# Reshaping an antibody interface against a carrier domain

The target was a carrier domain-containing protein from a Clostridiales bacterium, and the binder was an antibody Fv.

Target sequence: MTRRELMERICEITREATGAALSETESLKESGLDSLALVTVIAGIEERFGFFFRDDDLDPERLTTLEALAEITEKYI

Starting Fv: VH: QVQLQQSGPELVKPGASVKISCKASGYTFTDHSMSWVKQRPGEGPEWIGRIFIYFDHTSSTGKFKDKATLTADKSSNTAYIHLSSLTSEDSAVYFCAREEAGIGLDYWGQGTTLTVSS VL: DIQMTQSPASLSASVGEAVTITCRLSENVEDYLAWYQQKQGKSPQLLVYRASNLYEGVPSRFSGSGSGTQFSLKINSLQPEDFGTYYCQHSGRGPLTFGGGTKLEIK

Folding the sequences together gives this model.
């Protein structure tokens, strides 16, 4: 799976879970994801790809953009 | 000085539910995740899942997904595990353990013995 | 699922000897492997994290090594307080999975 394909899958998960449309250029917060919505997306990624984020990857300073989510997710798939 | 103090032993009947508490002190509760571990007599530890306190996000293995619910109360620095539909297979010692990011389960509670008897 | 085999299941050794315990996995977990010691009636205690890092306060006679699919814990110059059960634990896909354990008896 390419980085582009993974980002598209995360966008799909986000729309299904929260209704938000993620931007490649804006932060997740600027795309309308509040803290509760972010947790829902994190859980959706875990379920879709069959892994659990490790403690050191669930960092508010790192979980800021669609590309950051994809980069971290790639470590597990 | 980090401490995790668990609630006392529980004796319950099959089919009941139980809630075990883990009160944390000596650190910023929201800076860490809390794991729960089951250990039956003569067996190794079995990880149930964890709650990321800051995010209020839980991850539990498939075996425990419908058995255990992990929660936390930030105002009292207390984590909880809720075990439902208890059977004799749930009889074990249950530990809470703090996770230090990038390290592991560095501080553990003293354990809570759960006995499910008919 | 990542299969994990810890060996030996038990061993006996004399004070002053060295022992090695191994943990083998069916899949590469990089260095996401830890070692714990558990004495009877007590909670586990962290010894080694990320394969080879000694947790603070753990005596230097303990050392961890390995990466990927095979890992070892070595205890040099066994002391009477080292008896108990040792567990490896990986977090390759996130879940913290413990090995079957190695019971170390001092003779």
């Amino acid at each position: 799976m390419t980085r582009r394909e993974l980002m598209e899958r995360i966008c799909e998960i986000t729309r299904e879970a929260t209704g938000a449309a993620l931007s490649e250029t804006e932060s997740l917060k600027e795309s309308g994801l509040d803290s509760l919505a972010l947790v829902t997306v994190i859980a959706g990624i875990e379920e879709r790809f069959g892994f659990f984020f490790r403690d050191d990857d669930l960092d508010p300073e790192r979980l800021t953009t669609l590309e950051a989510l994809a980069e971290i997710t790639e470590k597990y798939i | 000085q980090v401490q995790l103090q668990q609630s006392g032993p529980e004796l319950v009947k099959p089919g009941a539910s139980v809630k075990i508490s883990c009160k944390a002190s000596g650190y910023t509760f929201t800076d860490h995740s809390m794991s729960w571990v089951k250990q039956r007599p003569g067996e190794g530890p079995e990880w149930i899942g964890r709650i990321f306190i800051y995010f209020d996000h839980t991850s539990s293995t498939g075996k425990f997904k419908d058995k255990a619910t992990l929660t936390a109360d930030k105002s009292s620095n207390t984590a909880y595990i809720h075990l439902s539909s208890l059977t004799s297979e749930d009889s074990a010692v249950y530990f809470c353990a703090r996770e230090e990011a990038g390290i592991g389960l560095d501080y553990w509670g003293q354990g809570t013995t759960l006995t499910v008897s008919s | 699922d990542i299969q994990m085999t810890q060996s030996p299941a038990s061993l006996s050794a004399s004070v002053g000897e060295a022992v090695t315990i191994t943990c083998r996995l069916s899949e590469n977990v990089e260095d996401y492997l830890a070692w714990y010691q558990q004495k009877q009636g007590k909670s586990p205690q962290l010894l080694v994290y990320r394969a080879s890092n000694l947790y603070e306060g753990v005596p230097s006679r303990f050392s961890g090594s390995g990466s990927g699919t095979q890992f070892s814990l070595k205890i040099n110059s066994l002391q009477p307080e080292d008896f108990g059960t040792y567990y490896c634990q990986h977090s390759g896909r996130g879940p913290l999975t413990f090995g079957g354990g190695t019971k170390l008896e001092i003779k």

The site combined hydrophobic residues (V39, I42, F52, L58, P60) with acidic E46, D55 and D56 and basic R54. Target residues carry no prefix here, while H: and L: mark the antibody's heavy and light chains, each numbered sequentially. All structures and binding effects were model predictions, which experiments might contradict. Each candidate was built from and compared with the best design so far, called the reference.

## 1. H:F55I, H:A101Y and L:G94L

H:F55 lay against V39, L58, P60 and L63, H:A101 against D55 and D56, and L:G94 grazed F52 and R54. The predicted affinity conferred by these swaps trailed the starting design's by far. No reliable pose emerged. Bulk replacing two small residues may have crowded the interface.

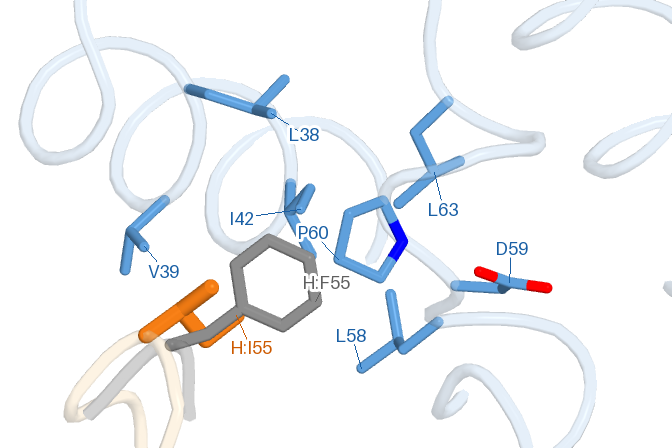
H:F55I overlaid on the reference pose near V39, L58 and P60, with the old side chain gray, the new one orange and target residues blue. Dashes in these pictures mark polar contacts in a single prediction; a bond that most other predictions lack is treated as absent in the text.

## 2. L:G92W, L:R93I and L:P95I

In CDR-L3, the backbones of L:G92 and L:R93 hydrogen-bonded to R54 and F52, respectively, and L:P95 rested on F52. According to the model, the swaps likely diminished binding greatly. The complex could not be placed confidently, perhaps because replacing glycine and proline altered the loop shape behind those bonds.

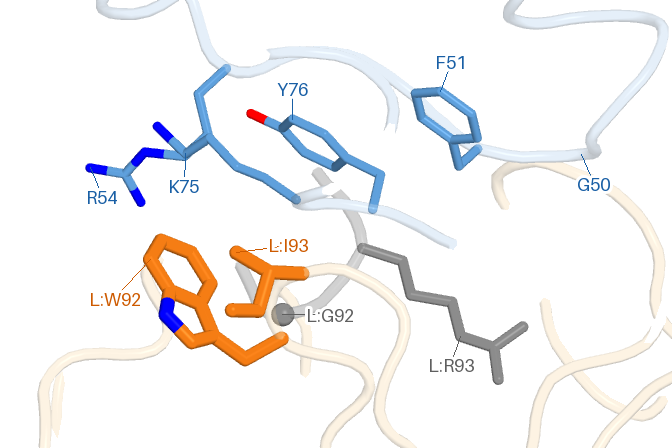
L:R93I and L:G92W near G50, F51 and R54.

## 3. H:F52E and L:G94W

H:F52 contacted R54, D55 and L58, while L:G94 lay at the edge of F52 and R54. Against the reference, this candidate was predicted to be a much poorer binder. Its pose was uncertain. Glutamate could have repelled D55, or tryptophan could have overfilled the glycine's space.

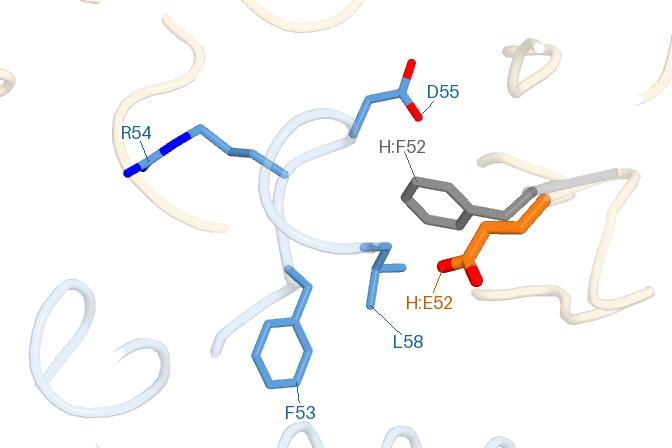
H:F52E overlaid on the reference pose near R54, D55 and L58.

## 4. H:S33R and H:G102S

H:S33 hydrogen-bonded to D55, and H:G102 brushed D56. The computed affinity fell far short of the reference's, with no dependable pose. Although arginine complements aspartate in charge, it may have been too long for a position that serine already bridged.

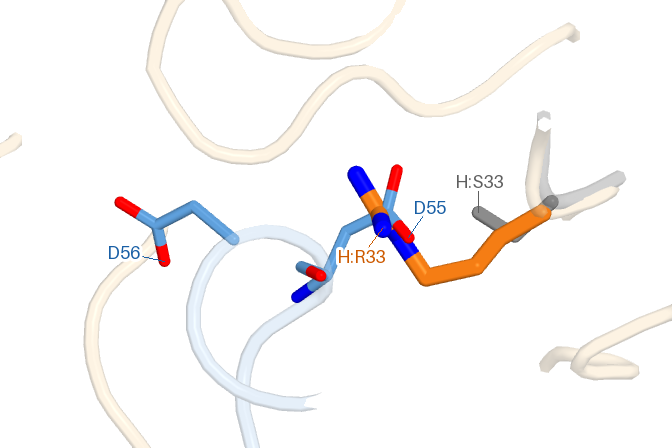
H:S33R overlaid on the reference pose near D55 and D56.

## 5. H:Y54F, H:F55L and L:R93E

H:Y54 touched P60, H:F55 covered the patch around V39 and L58, and L:R93 bonded to F52 backbone to backbone. The model indicated that binding likely weakened sharply, and it settled on no pose. The heavy-chain swaps were conservative, making the charge reversal near an acidic target one suspect, though it was not tested alone.

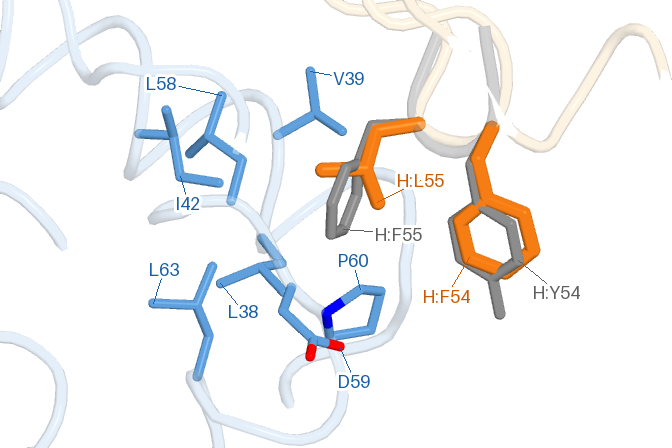
H:F55L and H:Y54F near V39, L58 and P60.

## 6. L:G94D and L:P95I

L:G94 skimmed F52 and R54, and L:P95 leaned on F52. The swaps were predicted to leave the Fv a far poorer binder, without a trustworthy pose. As in candidate 2, losing both a flexible glycine and a rigid proline plausibly distorted CDR-L3.

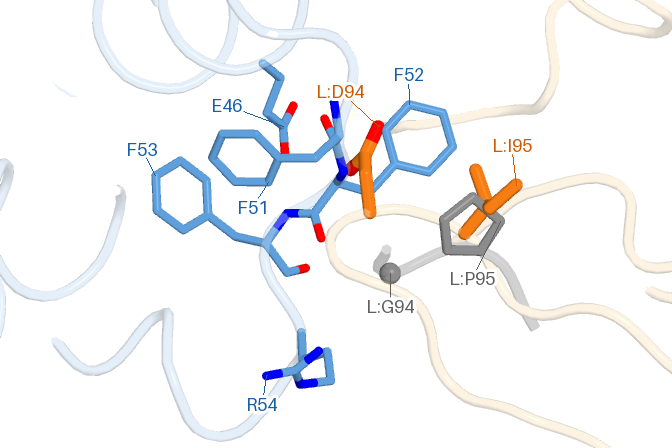
L:G94D and L:P95I overlaid on the reference pose near F52 and R54.

## 7. H:F52N and H:F55I

These CDR-H2 phenylalanines both touched L58, with H:F52 also reaching R54 and D55, and H:F55 reaching V39, P60 and L63. The predicted affinity conferred by the pair exceeded that of the reference, and both swaps were carried forward.

H:N52 hydrogen-bonded to D55, while H:I55 kept V39, L58 and P60 but lost L63. H:A101 slipped off D55. The new bond may have outweighed the lost packing, though neither swap was isolated. Isoleucine's fit here suggested that candidate 1 had suffered from its other swaps.

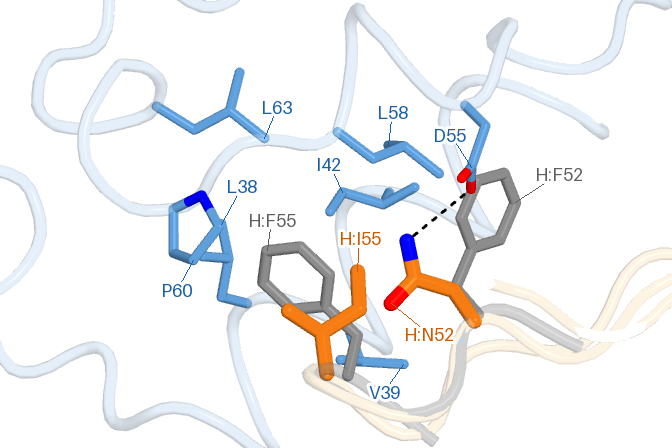
H:F55I and H:F52N near V39, D55, L58 and P60.

## 8. H:S59T and L:G94F

H:S59 sat against F52, which L:G94 only grazed. In the model, these swaps likely reduced binding severely, and no convincing pose remained. Threonine added just a methyl group, so the ring replacing glycine seemed the likelier obstacle.

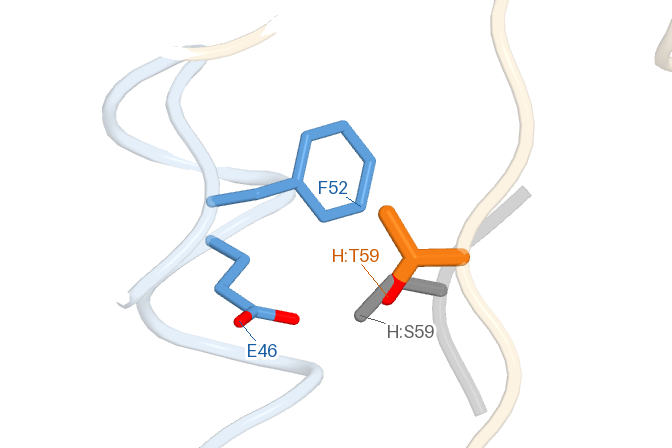
H:S59T near E46 and F52.

## 9. H:D56G and L:R93G

H:D56 made only glancing contact with V39, and L:R93 held its backbone bond to F52. Relative to the reference, the candidate was predicted to be a poorer binder.

H:G56 still brushed V39, but L:G93 lost the bond and merely skimmed F52, R54 and Y76. L:G92 also lost its bond to R54, and H:I55 left L58. An extra glycine may have loosened CDR-L3.

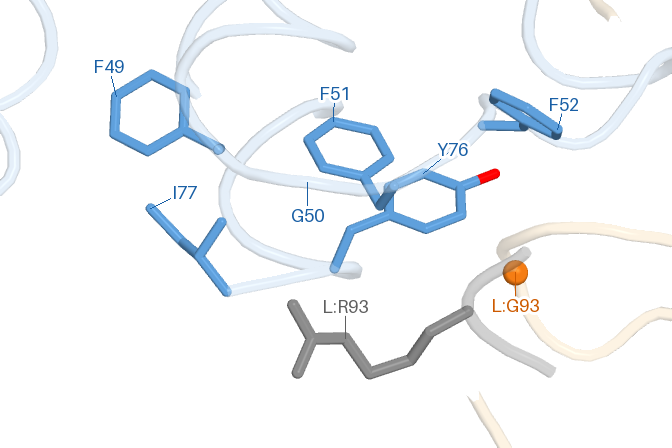
L:R93G near F51, F52 and Y76.

## 10. H:N52F and L:L96W

H:N52 hydrogen-bonded to D55, whereas L:L96 had no consistent target contact. The modelled affinity surpassed the reference's, and this candidate took its place.

The restored H:F52 packed against D55 and L58, and L:W96 reached F52, F53 and R54. H:R50 gained salt bridges to E46 and D55, and H:S33 added a backbone bond to D55. The L:G92 and L:R93 backbone bonds disappeared, as did H:A101's packing on D56. The large indole probably filled unused space and shifted the fit, although the gain belonged to the pair.

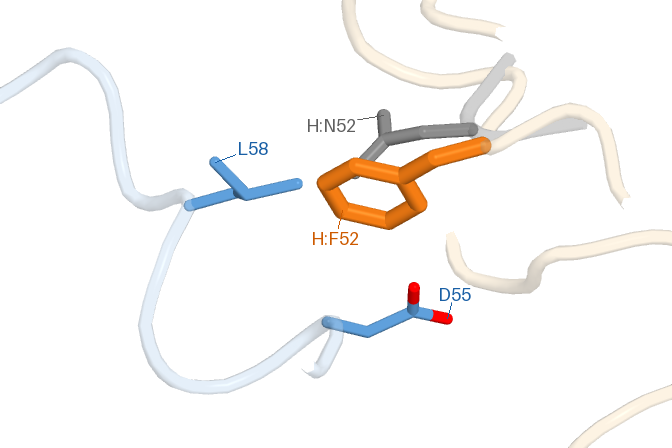
H:N52F near D55 and L58.

## 11. H:T28N, H:T58V and H:A101S

H:T28 made no lasting contact, H:T58 grazed E46, and H:A101 lightly touched D55 and D56. By the model's account, the swaps likely enhanced binding, and all three entered the reference.

H:S101 hydrogen-bonded to the side chain and backbone of D56, while H:N28 and H:V58 remained as peripheral as their predecessors. A small hydroxyl suited to aspartate was the most plausible explanation, though it was not isolated.

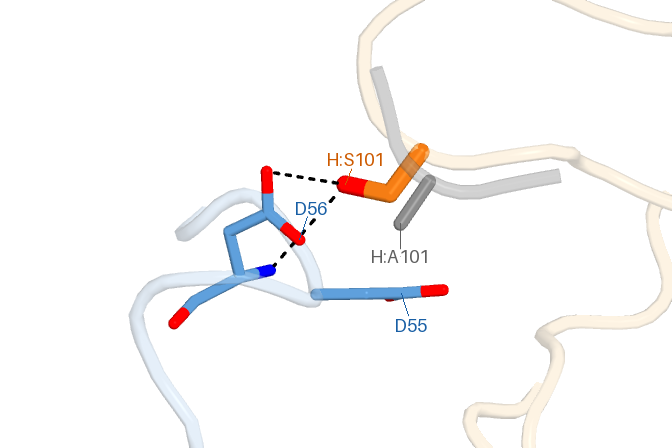
H:A101S near D55 and D56.

## 12. H:S33M and L:Y32N

H:S33 bonded to D55 through both side chain and backbone, and L:Y32 lay against R54. Against the reference, the swaps were predicted to yield a much poorer binder. No pose was well supported. Methionine lacked serine's hydroxyl and, like arginine earlier, may have been too long, while asparagine offered R54 no aromatic face.

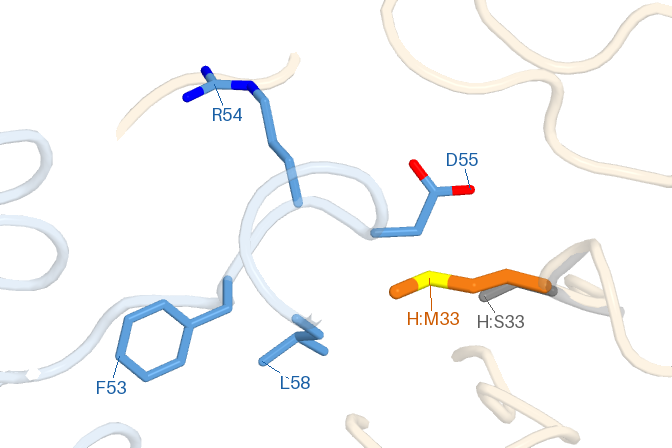
H:S33M near R54, D55 and L58.

## 13. H:D56E, H:S59G and L:Y32G

H:D56 brushed V39, H:S59 bonded to E46 and touched F52, and L:Y32 packed against R54. The expected affinity lay far below that of the reference.

H:E56 stayed marginal, H:G59 lost the E46 bond and only grazed F52, and L:G32 no longer held R54. H:R50 lost its bridge to D55 and L:R93 its packing on F51, although H:H57 gained V39. Stripping two contacting side chains probably explained the decline.

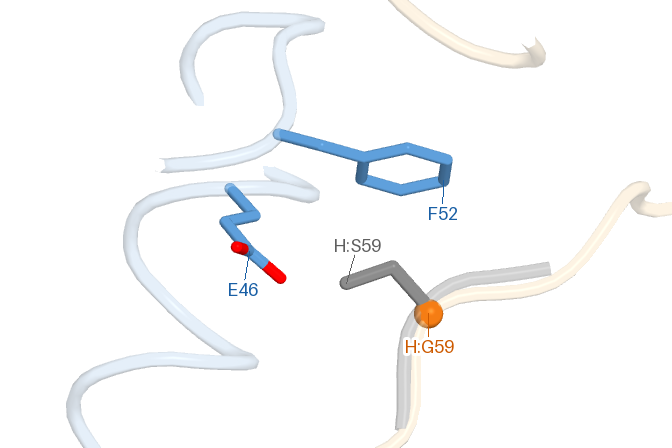
H:S59G near E46 and F52.

## 14. H:I55R and L:G94P

H:I55 covered V39, L58 and P60, and L:G94 skimmed G50, F51 and F52. The model suggested that binding likely dropped steeply, and it gave no credible pose. Arginine would have brought charge onto a hydrophobic patch, and proline would have restricted a backbone that may have needed glycine.

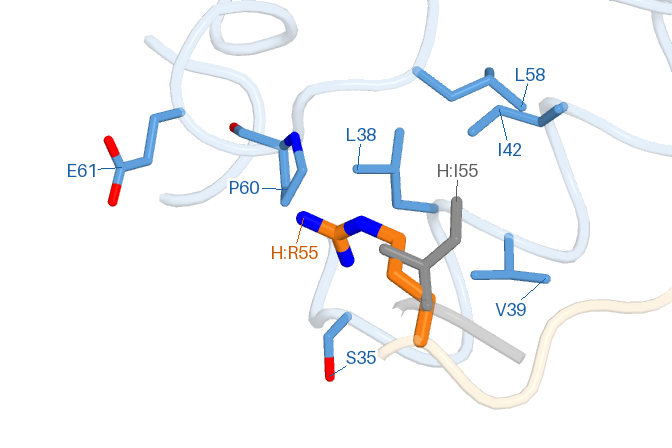
H:I55R overlaid on the reference pose near V39, L58 and P60.

## 15. H:R50Y, H:S59G and L:G94A

H:R50 bridged E46 and D55 and bonded to the F53 backbone, H:S59 engaged E46 and F52, and L:G94 bordered G50 through F52. These swaps were predicted to leave a far poorer binder than the reference, with its pose unresolved. Removing both the positive charge and the hydroxyl probably dismantled the polar network around E46.

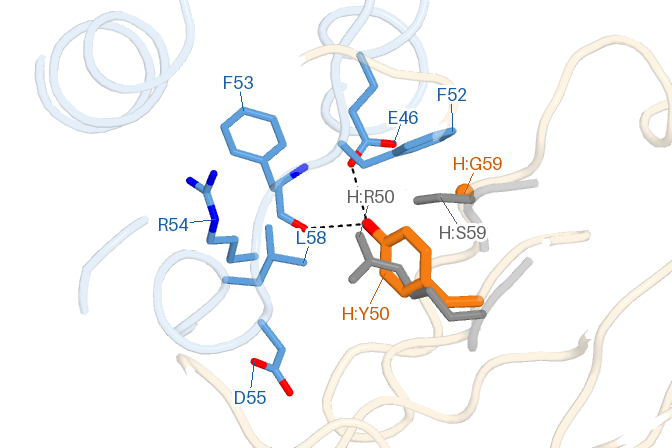
H:R50Y and H:S59G near E46, F53 and D55.

## What the predictions favored

Candidate 11 was the best overall, with a confidently modelled interface and predicted binding far better than the start's. It carried H:T28N, H:F55I, H:T58V, H:A101S and L:L96W.

Final Fv: VH: QVQLQQSGPELVKPGASVKISCKASGYNFTDHSMSWVKQRPGEGPEWIGRIFIYIDHVSSTGKFKDKATLTADKSSNTAYIHLSSLTSEDSAVYFCAREESGIGLDYWGQGTTLTVSS VL: DIQMTQSPASLSASVGEAVTITCRLSENVEDYLAWYQQKQGKSPQLLVYRASNLYEGVPSRFSGSGSGTQFSLKINSLQPEDFGTYYCQHSGRGPWTFGGGTKLEIK

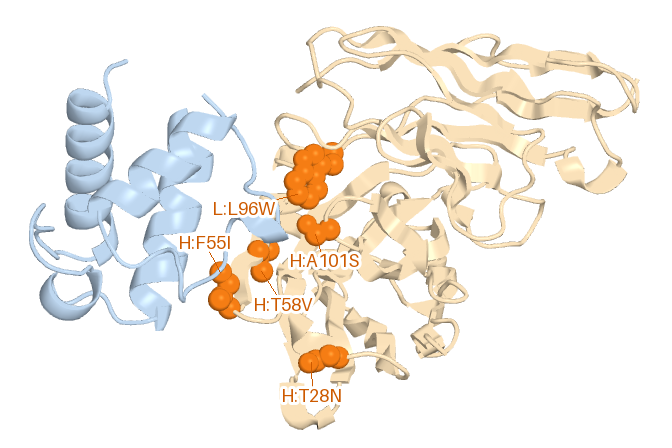
The final complex, with the target pale blue, the binder pale orange and side chains differing from the start shown as orange spheres.

The predictions favored meeting the target's acids with a positive charge and compact hydrogen-bond donors. H:R50 spanned E46 and D55, H:H57 and H:S59 bonded to E46, H:S33 to D55, and H:S101 to D56. Hydrophobic surfaces called for nonpolar or aromatic partners: H:I55 on V39, L58 and P60, H:F52 on L58, H:Y54 on P60, and H:W47 and L:W96 on F52. R54 was held by the L:Y32 ring and the L:S91 backbone.

The predictions disfavored long side chains at H:S33, charge at H:F52 or H:I55, and loss of H:R50, H:S59, L:Y32, L:R93 or L:P95. Every candidate replacing L:G94 lost its pose, despite that glycine's slight contacts. Because swaps always came in groups, these cautions remained inferences about individual positions.